The surface this nanobody covers is a mostly helical face of a bacteriophage protein, where exposed phenylalanine, leucine and isoleucine side chains lie among charged and polar ones.

The target sequence is: MNEKSNIGNIASGRRIAQCWYSATEYDQIKSVMDDGHKLPSRYEDWRAGAEQREDQVRRAGGTPVRIAFDLAEFRRFCAHFRVPLDADTRSKFAALKSQIDAEAGSEPGTGVH

The starting nanobody (VHH) sequence is: EVQLVESGGGVVQPGGSLRLSCAASGFTIGEYIMYWYRQAAGIERELIAYIFFFGSIKYVDSVKGRFTISRDNSENTMYLQMNSLRAEDTGLYYCARSDVEPFLRSGSPPINLHWGQGTLVTVSS

The two are predicted to dock like this:
Amino acid sequence: MNEKSNIGNIASGRRIAQCWYSATEYDQIKSVMDDGHKLPSRYEDWRAGAEQREDQVRRAGGTPVRIAFDLAEFRRFCAHFRVPLDADTRSKFAALKSQIDAEAGSEPGTGVH
Amino acid sequence: EVQLVESGGGVVQPGGSLRLSCAASGFTIGEYIMYWYRQAAGIERELIAYIFFFGSIKYVDSVKGRFTISRDNSENTMYLQMNSLRAEDTGLYYCARSDVEPFLRSGSPPINLHWGQGTLVTVSS
């Protein structure tokens, strides 16, 4: 990925972020979401779907971005802005984190903590 | 109304120090993502540091170890302590706040920033 986003925006396509869950935390994450019943029962099924979404983004010319998900951070975010713990909010949270990461530049292995 | 007012800029010799202030009104500073940017003449603004909702702080590499961001919620003010200043630190320094609420309601990226008017820092011998 080219970290000089200014000149290469058209060539690199649009960044499309999604929350990326760990296998060990997935069951807890699903259990606390307002829409948890819509999330797959098994982590492996969620992950396969998420990888398919990445493929779709690439085929459309975009750049998929994985945003490591921290449940405690997300719950505090939702409480602060009085928004539900649902797919729409998770997508917006990932987009916010992706925008901040892009503006901060590339540090190896670094995301917004 | 949301306002951000930077102050504390001035002329300083290389190796010197300055402390910038960003006084906020119309919102509670500790409830938002706050940023420091700078802009040298003829260049786009560059992010240099930010502080998250929960106090997490990040710096870009060029200022790590020299600059320290902090906030005082009782004064609703964010600070940037700049030490070991170099000629390349010369520029107009802005604070900014994320405008997350409209994004959360409408879903329209990009997420906009509210900007201050800036304070000038000149590092010269």
């Amino acid at each position: 990925m080219n970290e000089k986003s200014n000149i290469g925006n058209i060539a690199s396509g649009r960044r499309i972020a999604q929350c990326w869950y760990s296998a060990t935390e997935y069951d807890q994450i699903k259990s606390v979401m307002d829409d948890g019943h819509k999330l797959p029962s098994r982590y492996e099924d969620w992950r396969a779907g998420a990888e398919q979404r990445e493929d779709q983004v690439r085929r459309a010319g975009g750049t998929p971005v994985r945003i490591a998900f921290d449940l405690a951070e997300f719950r505090r975010f939702c409480a602060h802005f009085r928004v539900p713990l649902d797919a729409d909010t998770r997508s917006k949270f990932a987009a916010l984190k992706s925008q901040i990461d892009a503006e901060a530049g590339s540090e190896p292995g670094t995301g917004v903590h | 109304e949301v306002q951000l007012v930077e102050s504390g800029g001035g002329v300083v010799q290389p190796g010197g120090s300055l402390r910038l202030s960003c006084a906020a009104s119309g919102f509670t500073i500790g409830e938002y993502i706050m940023y420091w940017y700078r802009q040298a003449a003829g260049i786009e603004r560059e992010l240099i540091a930010y502080i998250f909702f929960f106090g997490s702080i990040k710096y870009v590499d060029s200022v790590k170890g020299r600059f320290t961001i902090s906030r005082d919620n009782s004064e609703n003010t964010m600070y940037l302590q700049m030490n070991s200043l170099r000629a390349e630190d010369t520029g107009l320094y802005y604070c900014a706040r994320s405008d997350v609420e409209p994004f959360l309601r409408s879903g329209s990226p990009p997420i906009n920033l509210h900007w201050g008017q800036g304070t000038l820092v000149t590092v010269s011998s």

Residues are numbered sequentially along each chain, not by an antibody scheme. All structures and outcomes here are computed rather than measured, with each effect drawn from a comparison of predicted interfaces.

In the starting model, CDR1 reaches target H80 through E31, and target L96 and I100 through I33. CDR2 lays F52, F53 and F54 across target R76, F77, F81, K97 and I100. CDR3 covers target F77, F81, K92, L96 and Q99, while framework Y37 hydrogen-bonds to target E103. Mutations always refer to the binder, and each candidate is compared with the template, the best design up to that point.

The first candidate combines V100W and E101V in CDR3. Binder V100 rests against target F81 and L96, while E101 only grazes that phenylalanine. Predicted affinity decreases, and the starting design remains the template. The model finds no reliable placement for the variant, so its contacts are unknown. Tryptophan may be too bulky for the valine's space, although the lost glutamate could also matter.

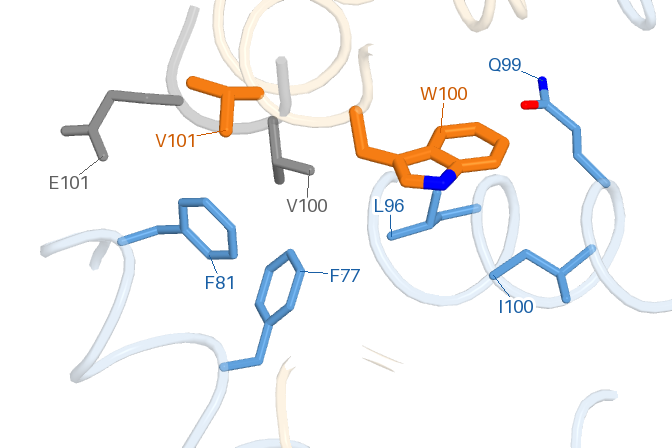
V100W and E101V near target F81 and L96, with old side chains in gray, new ones in orange and target residues in blue. These views use one predicted model apiece and draw its polar contacts as dashes; the text goes by what most predictions agree on, which may be fewer bonds.

F53L in CDR2 comes with P109V in CDR3. Binder F53 lies on target F77 and F81, and P109 has no lasting contact. The pair is predicted to stabilize the complex and becomes the template. L53 still touches target F77, while V109 stays clear of the target. A smaller hydrophobic residue may sit more easily against the aromatic patch, or removing the proline may let CDR3 relax.

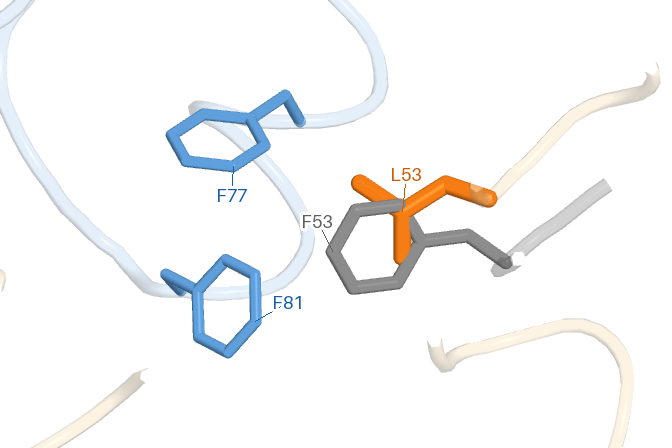
F53L beside target F77 and F81.

The next candidate carries F52N and E101Y. In the template, binder F52 spans target E73, F93, L96, K97 and I100, whereas E101 merely brushes target F81. The result is a large predicted loss, and neither mutation is kept. No dependable pose emerges. A short, polar asparagine would probably leave much of the surface under the phenyl ring uncovered, though the tyrosine's share in the loss is unknown.

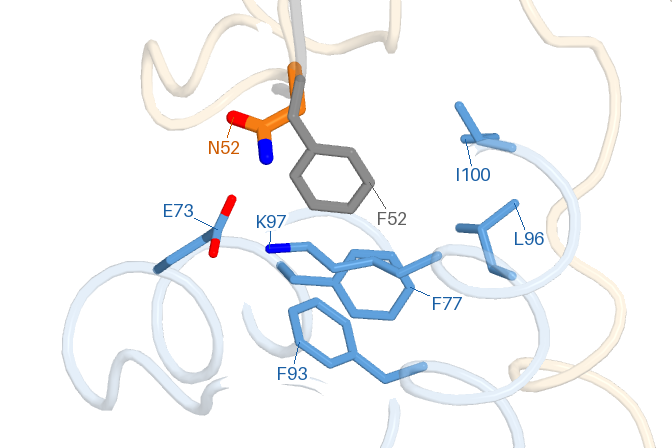
F52N laid onto the template's pose, among target E73, F93, L96, K97 and I100.

G30S, F103L and L113K are tried together. Of the original residues, only F103 consistently meets the target, lying against its K92. Predicted affinity increases, and all three are carried forward. L103 keeps that contact, S30 makes no steady one, and K113 forms a salt bridge with target E103. The binder also shifts, so that its I111 gains a backbone hydrogen bond to target Q99. Binder I33 leaves target I100, and the hydrogen bonds from binder Y50 to target D101 and from binder R105 to the backbone of target F81 disappear. The new charge pair is a plausible source of the gain, but no candidate tests it alone.

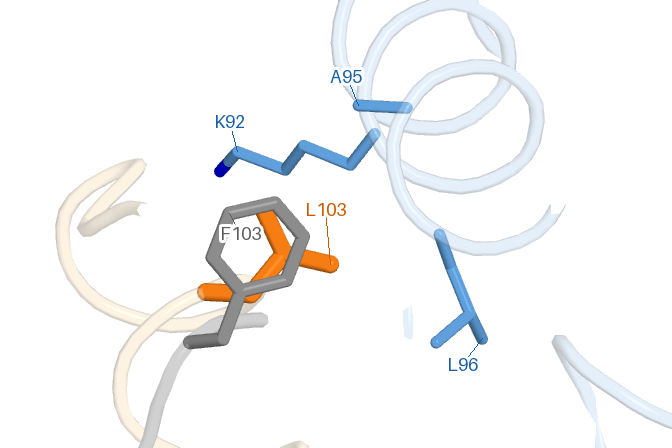
F103L next to target K92, A95 and L96.

F54I and I111S alter two loops at once. Binder F54 leans on target R76 and H80, and I111 contacts target L96 and Q99 in addition to making its backbone bond. These mutations are predicted to destabilize the complex greatly, so the template stands. In a shifted pose, I54 retains only target R76 and S111 hardly reaches target Q99, while binder S56 picks up a hydrogen bond to target E73. Losing the isoleucine's nonpolar cover of target L96 may be the greater cost, although the two effects cannot be separated.

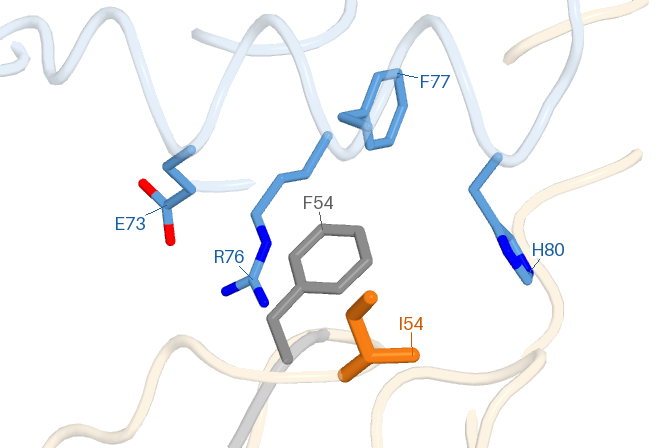
F54I with target E73, R76, F77 and H80.

Another candidate pairs E31D with P110R. Binder E31 sits against target H80 and makes a backbone hydrogen bond to it, and P110 just skims target Q99. There is a predicted loss, and the pair is dropped. D31 and R110 reproduce the old contacts, and new hydrogen bonds even appear from binder Y50 to target D101 and from the backbone of binder V109 to target Q99. The contacts do not explain this result.

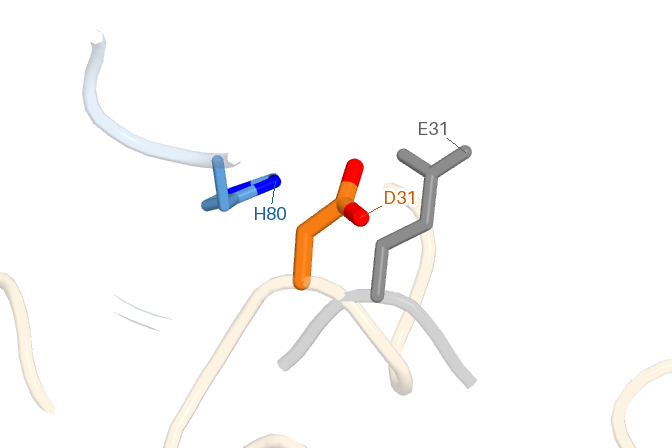
E31D beside target H80.

F52R and L103W replace the phenylalanine that stretches across target E73, F93, L96, K97 and I100, and the leucine that touches target K92. Predicted affinity decreases sharply, leaving the template unchanged. The variant cannot be placed with confidence. Arginine would bring a positive charge onto a largely nonpolar patch next to target K97, which seems unfavorable, and the tryptophan may add crowding in CDR3.

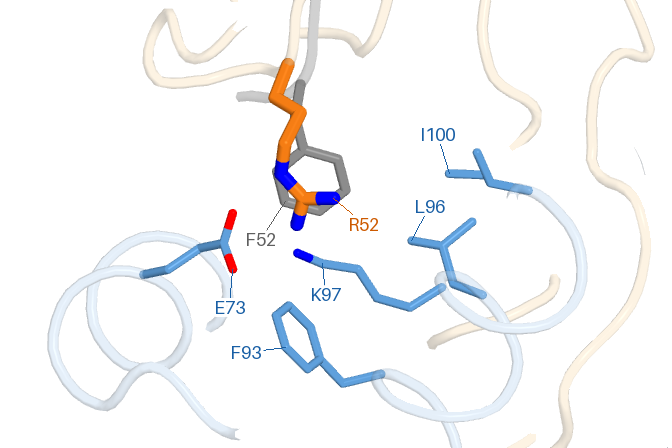
F52R superimposed on the template's pose, with target E73, F93, L96, K97 and I100.

F52Y and L53G change neighbors in CDR2. Binder F52 has the same broad footprint, and L53 lies on both F77 and F81 of the target in this template. A large predicted loss follows, and the candidate is set aside. The binder moves, leaving Y52 against target E73 alone and G53 faintly touching target H80, while binder L103 reaches target L96. The added hydroxyl may be hard to bury, and glycine both removes a hydrophobic side chain and loosens the backbone. Either could draw the loop off the nonpolar surface.

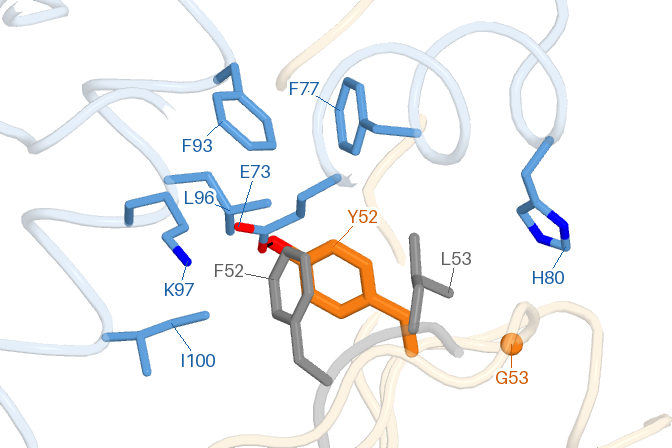
F52Y and L53G amid target E73, F77, H80, F93 and L96.

F52N returns, this time with F54Y and L104M. Besides the patch around target F93 under binder F52, this involves the contacts of F54 with target R76 and H80 and those of L104 with target F77, F81 and K92, including a backbone hydrogen bond to the lysine. The combination is predicted to destabilize the complex severely and is not retained. It yields no trustworthy pose. Both candidates containing N52 fare badly, which casts suspicion on the asparagine without clearing its companions.

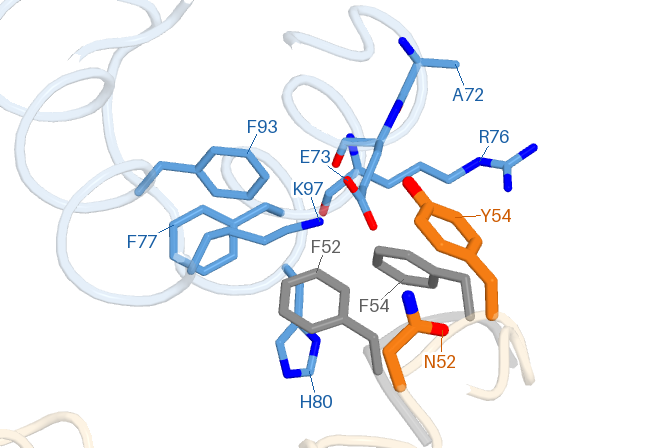
F54Y and F52N overlaid on the template's pose, near target E73, R76, H80, F93 and K97.

F54A is combined with V100I. Binder F54 covers target R76 and H80, and V100 at this stage touches only target F81. The outcome is a predicted gain, and this candidate becomes the template. A54 makes only glancing contact with target R76, but binder I100 extends over target F77, F81 and L96. One extra carbon plausibly fills space that tryptophan would overfill. The ring at binder position 54 appears dispensable in this setting, though whether its removal helps is unresolved.

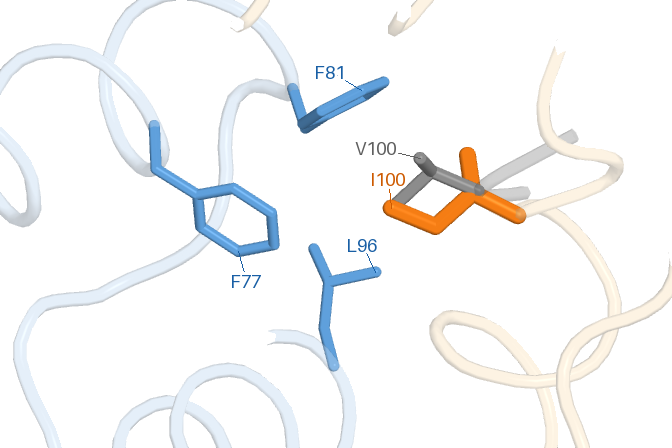
V100I against target F77, F81 and L96.

L53E and G55K introduce charges into CDR2. Binder L53 now contacts target F77, H80 and F81, and G55 lies just within reach of target R76. Predicted affinity decreases steeply, and both mutations are discarded. With no reliable pose, the explanation rests on chemistry: glutamate would have to shed water to lie on the phenylalanines, and lysine could be repelled by target R76.

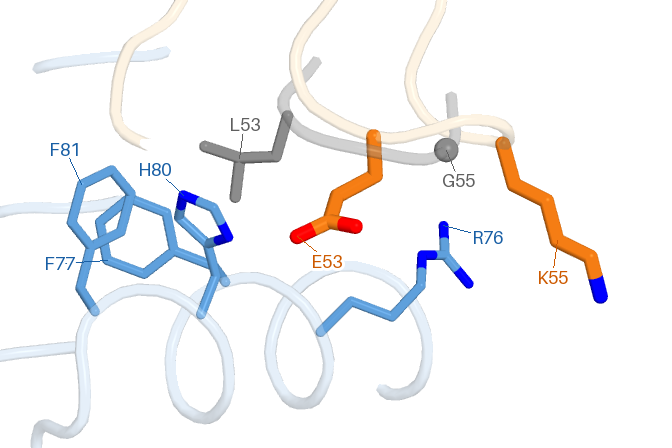
L53E and G55K near target R76, F77, H80 and F81.

L53Y, I100W and L104Y exchange aliphatic side chains for aromatic ones. All three original residues touch target F77 and F81. In addition, L53 meets target H80, binder I100 meets target L96, and the L104 backbone bonds to target K92. The predicted loss is large, so the template holds. The model settles on no convincing arrangement. Several bigger rings converging on the same phenylalanines probably cannot all fit, however well aromatic groups pair in principle.

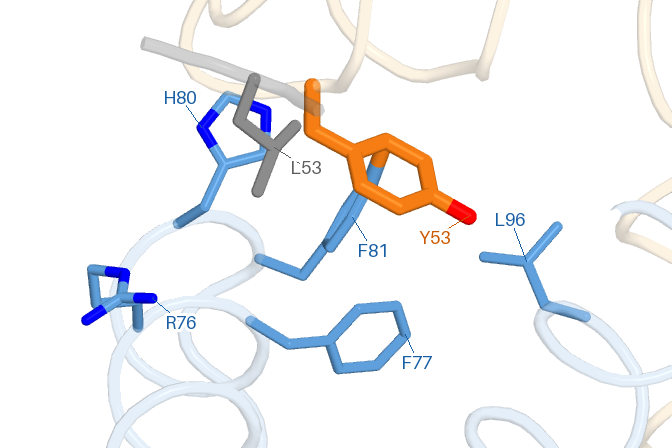
L53Y with target R76, F77, H80, F81 and L96.

E31D is tried again, now alongside F52M. Binder E31 still has its contact and backbone bond with target H80, and F52 rests on target E73, F77, F93 and L96. Together they are predicted to stabilize the complex, and both enter the template. The pose shifts, with D31 forming a salt bridge to target R76 while staying against H80, and M52 lying along target E73, F93 and K97. Binder S30 gains a backbone hydrogen bond to target R76, and binder Y32 and I33 meet target F81 and I100 respectively. Binder L53 loses its earlier packing on target F77, H80 and F81.

Methionine is nonpolar but more flexible than phenylalanine, and may permit a seating in which the aspartate can reach the arginine. Since E31D also appears in a losing candidate, any benefit from it may depend on its partner.

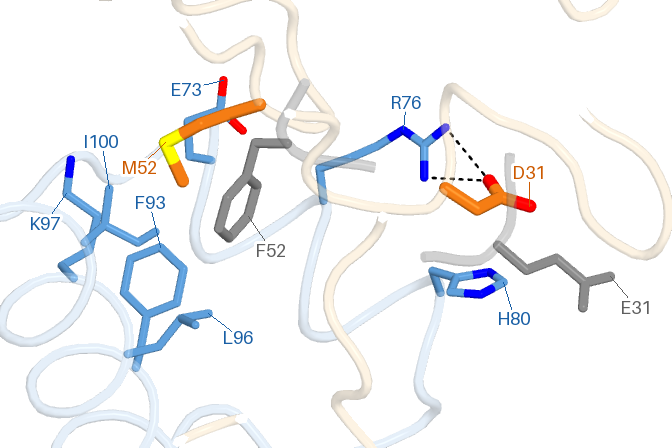
F52M and E31D among target E73, R76, H80, F93 and K97.

S108T is a single mutation at a CDR3 position that has no persistent contact with the target. Predicted affinity is essentially unchanged, and the template keeps its serine. Threonine does not engage the target either, as might be expected of a conservative change away from the interface.

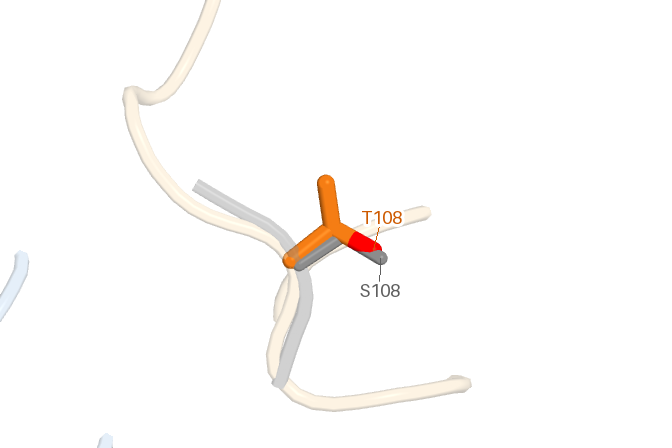
S108T, with no target residue close enough to be drawn.

K58G removes a CDR2 side chain that likewise makes no regular contact in the template. Predicted affinity increases, and the mutation is adopted. G58 also stays off the target, and a hydrogen bond between binder Y50 and target K97 is lost. The gain belongs to this mutation alone, yet the contacts do not account for it. Greater backbone freedom or reduced positive charge might contribute.

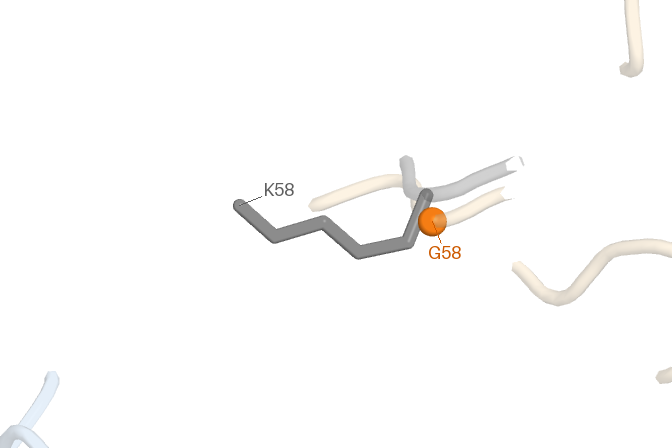
K58G, with no target residue near enough to appear.

L104D replaces a leucine that nestles against target F77, F81 and V83 and hydrogen-bonds through its backbone to target K92. It is predicted to destabilize the complex strongly, and the leucine stays. D104 preserves the backbone bond but none of the packing. As the pose shifts, binder Y32, Y35 and I100 lose their respective contacts with target F81, I100 and F77, while binder Y37 settles against target E103. The likely reason is that a carboxylate cannot replace leucine on this hydrophobic patch, and the disturbance spreads across the interface.

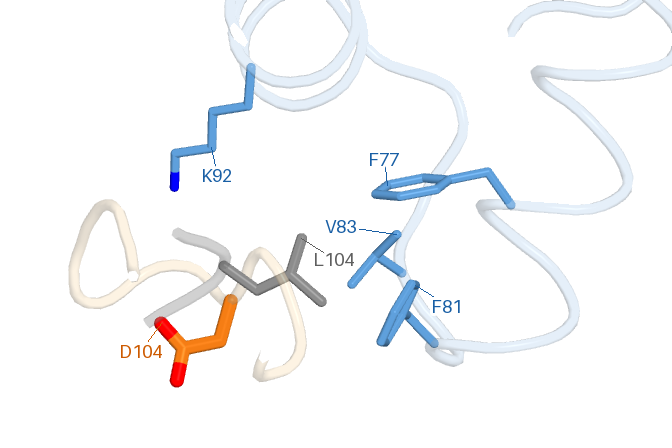
L104D beside target F77, F81, V83 and K92.

L53Q, S56F and G107F are introduced together. In the current template, binder L53 lies against target R76 and F77 and makes backbone hydrogen bonds to target E73 and R76. Binder S56 hydrogen-bonds to target D70 and E73, and G107 lightly touches target K92. The candidate shows a large predicted loss and is not taken up. No pose is well supported. Phenylalanine cannot supply the serine's side-chain hydrogen bonds, and glutamine is probably a poorer partner for target F77, while a ring in place of glycine could strain CDR3.

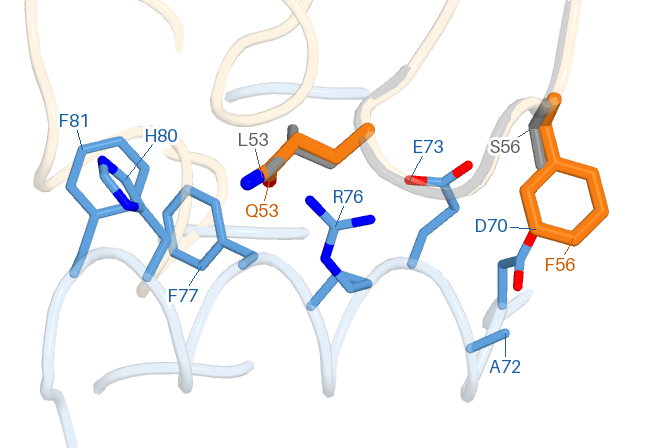
L53Q and S56F placed on the template's pose, near target D70, E73, R76 and F77.

The best design overall is the template left by K58G. It carries G30S, E31D, F52M, F53L, F54A, K58G, V100I, F103L, P109V and L113K. Its predicted affinity is far above that of the starting nanobody, and its interface is modelled with confidence.

Its sequence is: EVQLVESGGGVVQPGGSLRLSCAASGFTISDYIMYWYRQAAGIERELIAYIMLAGSIGYVDSVKGRFTISRDNSENTMYLQMNSLRAEDTGLYYCARSDIEPLLRSGSVPINKHWGQGTLVTVSS

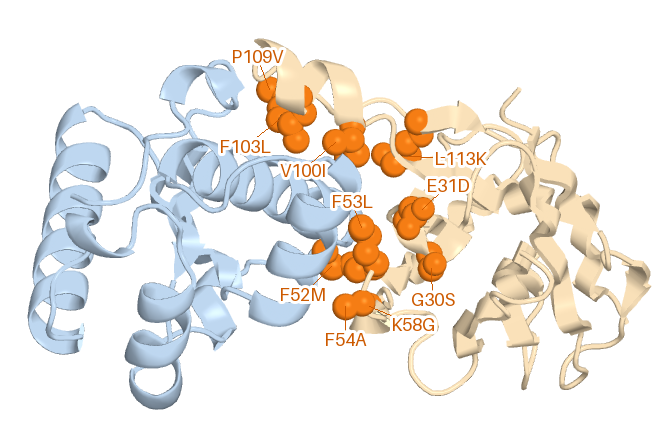
The whole final complex, with the target in pale blue, the binder in pale orange and the side chains that differ from the start as orange spheres.

The predictions favor a binder that covers the target's hydrophobic center with medium-sized nonpolar side chains. Isoleucine at binder position 100 and leucine at 104 share target F77 and F81, leucine at 53 also meets F77, methionine at 52 reaches target F93, and isoleucine at 111 lies on target L96 and Q99. The evidence is cleanest for binder L104, since the other positions change only in combination.

Around that center, the favored design matches the target's polar groups. An acidic residue at binder position 31 faces target R76, and a basic one at 113 joins binder Y37 at target E103. Small residues at binder positions 54 to 56 bring the CDR2 backbone up to target E73, with the serine also bonding to target D70. Glycine is preferred to lysine at binder position 58, for reasons that remain unclear.

The predictions argue against aspartate at binder position 104 and, less directly, against charged or polar replacements at 52, 53 and 111, glycine at 53, and large rings at 56, 100 and 104. On this surface they reward a close nonpolar fit with complementary charges at its edges more than added bulk.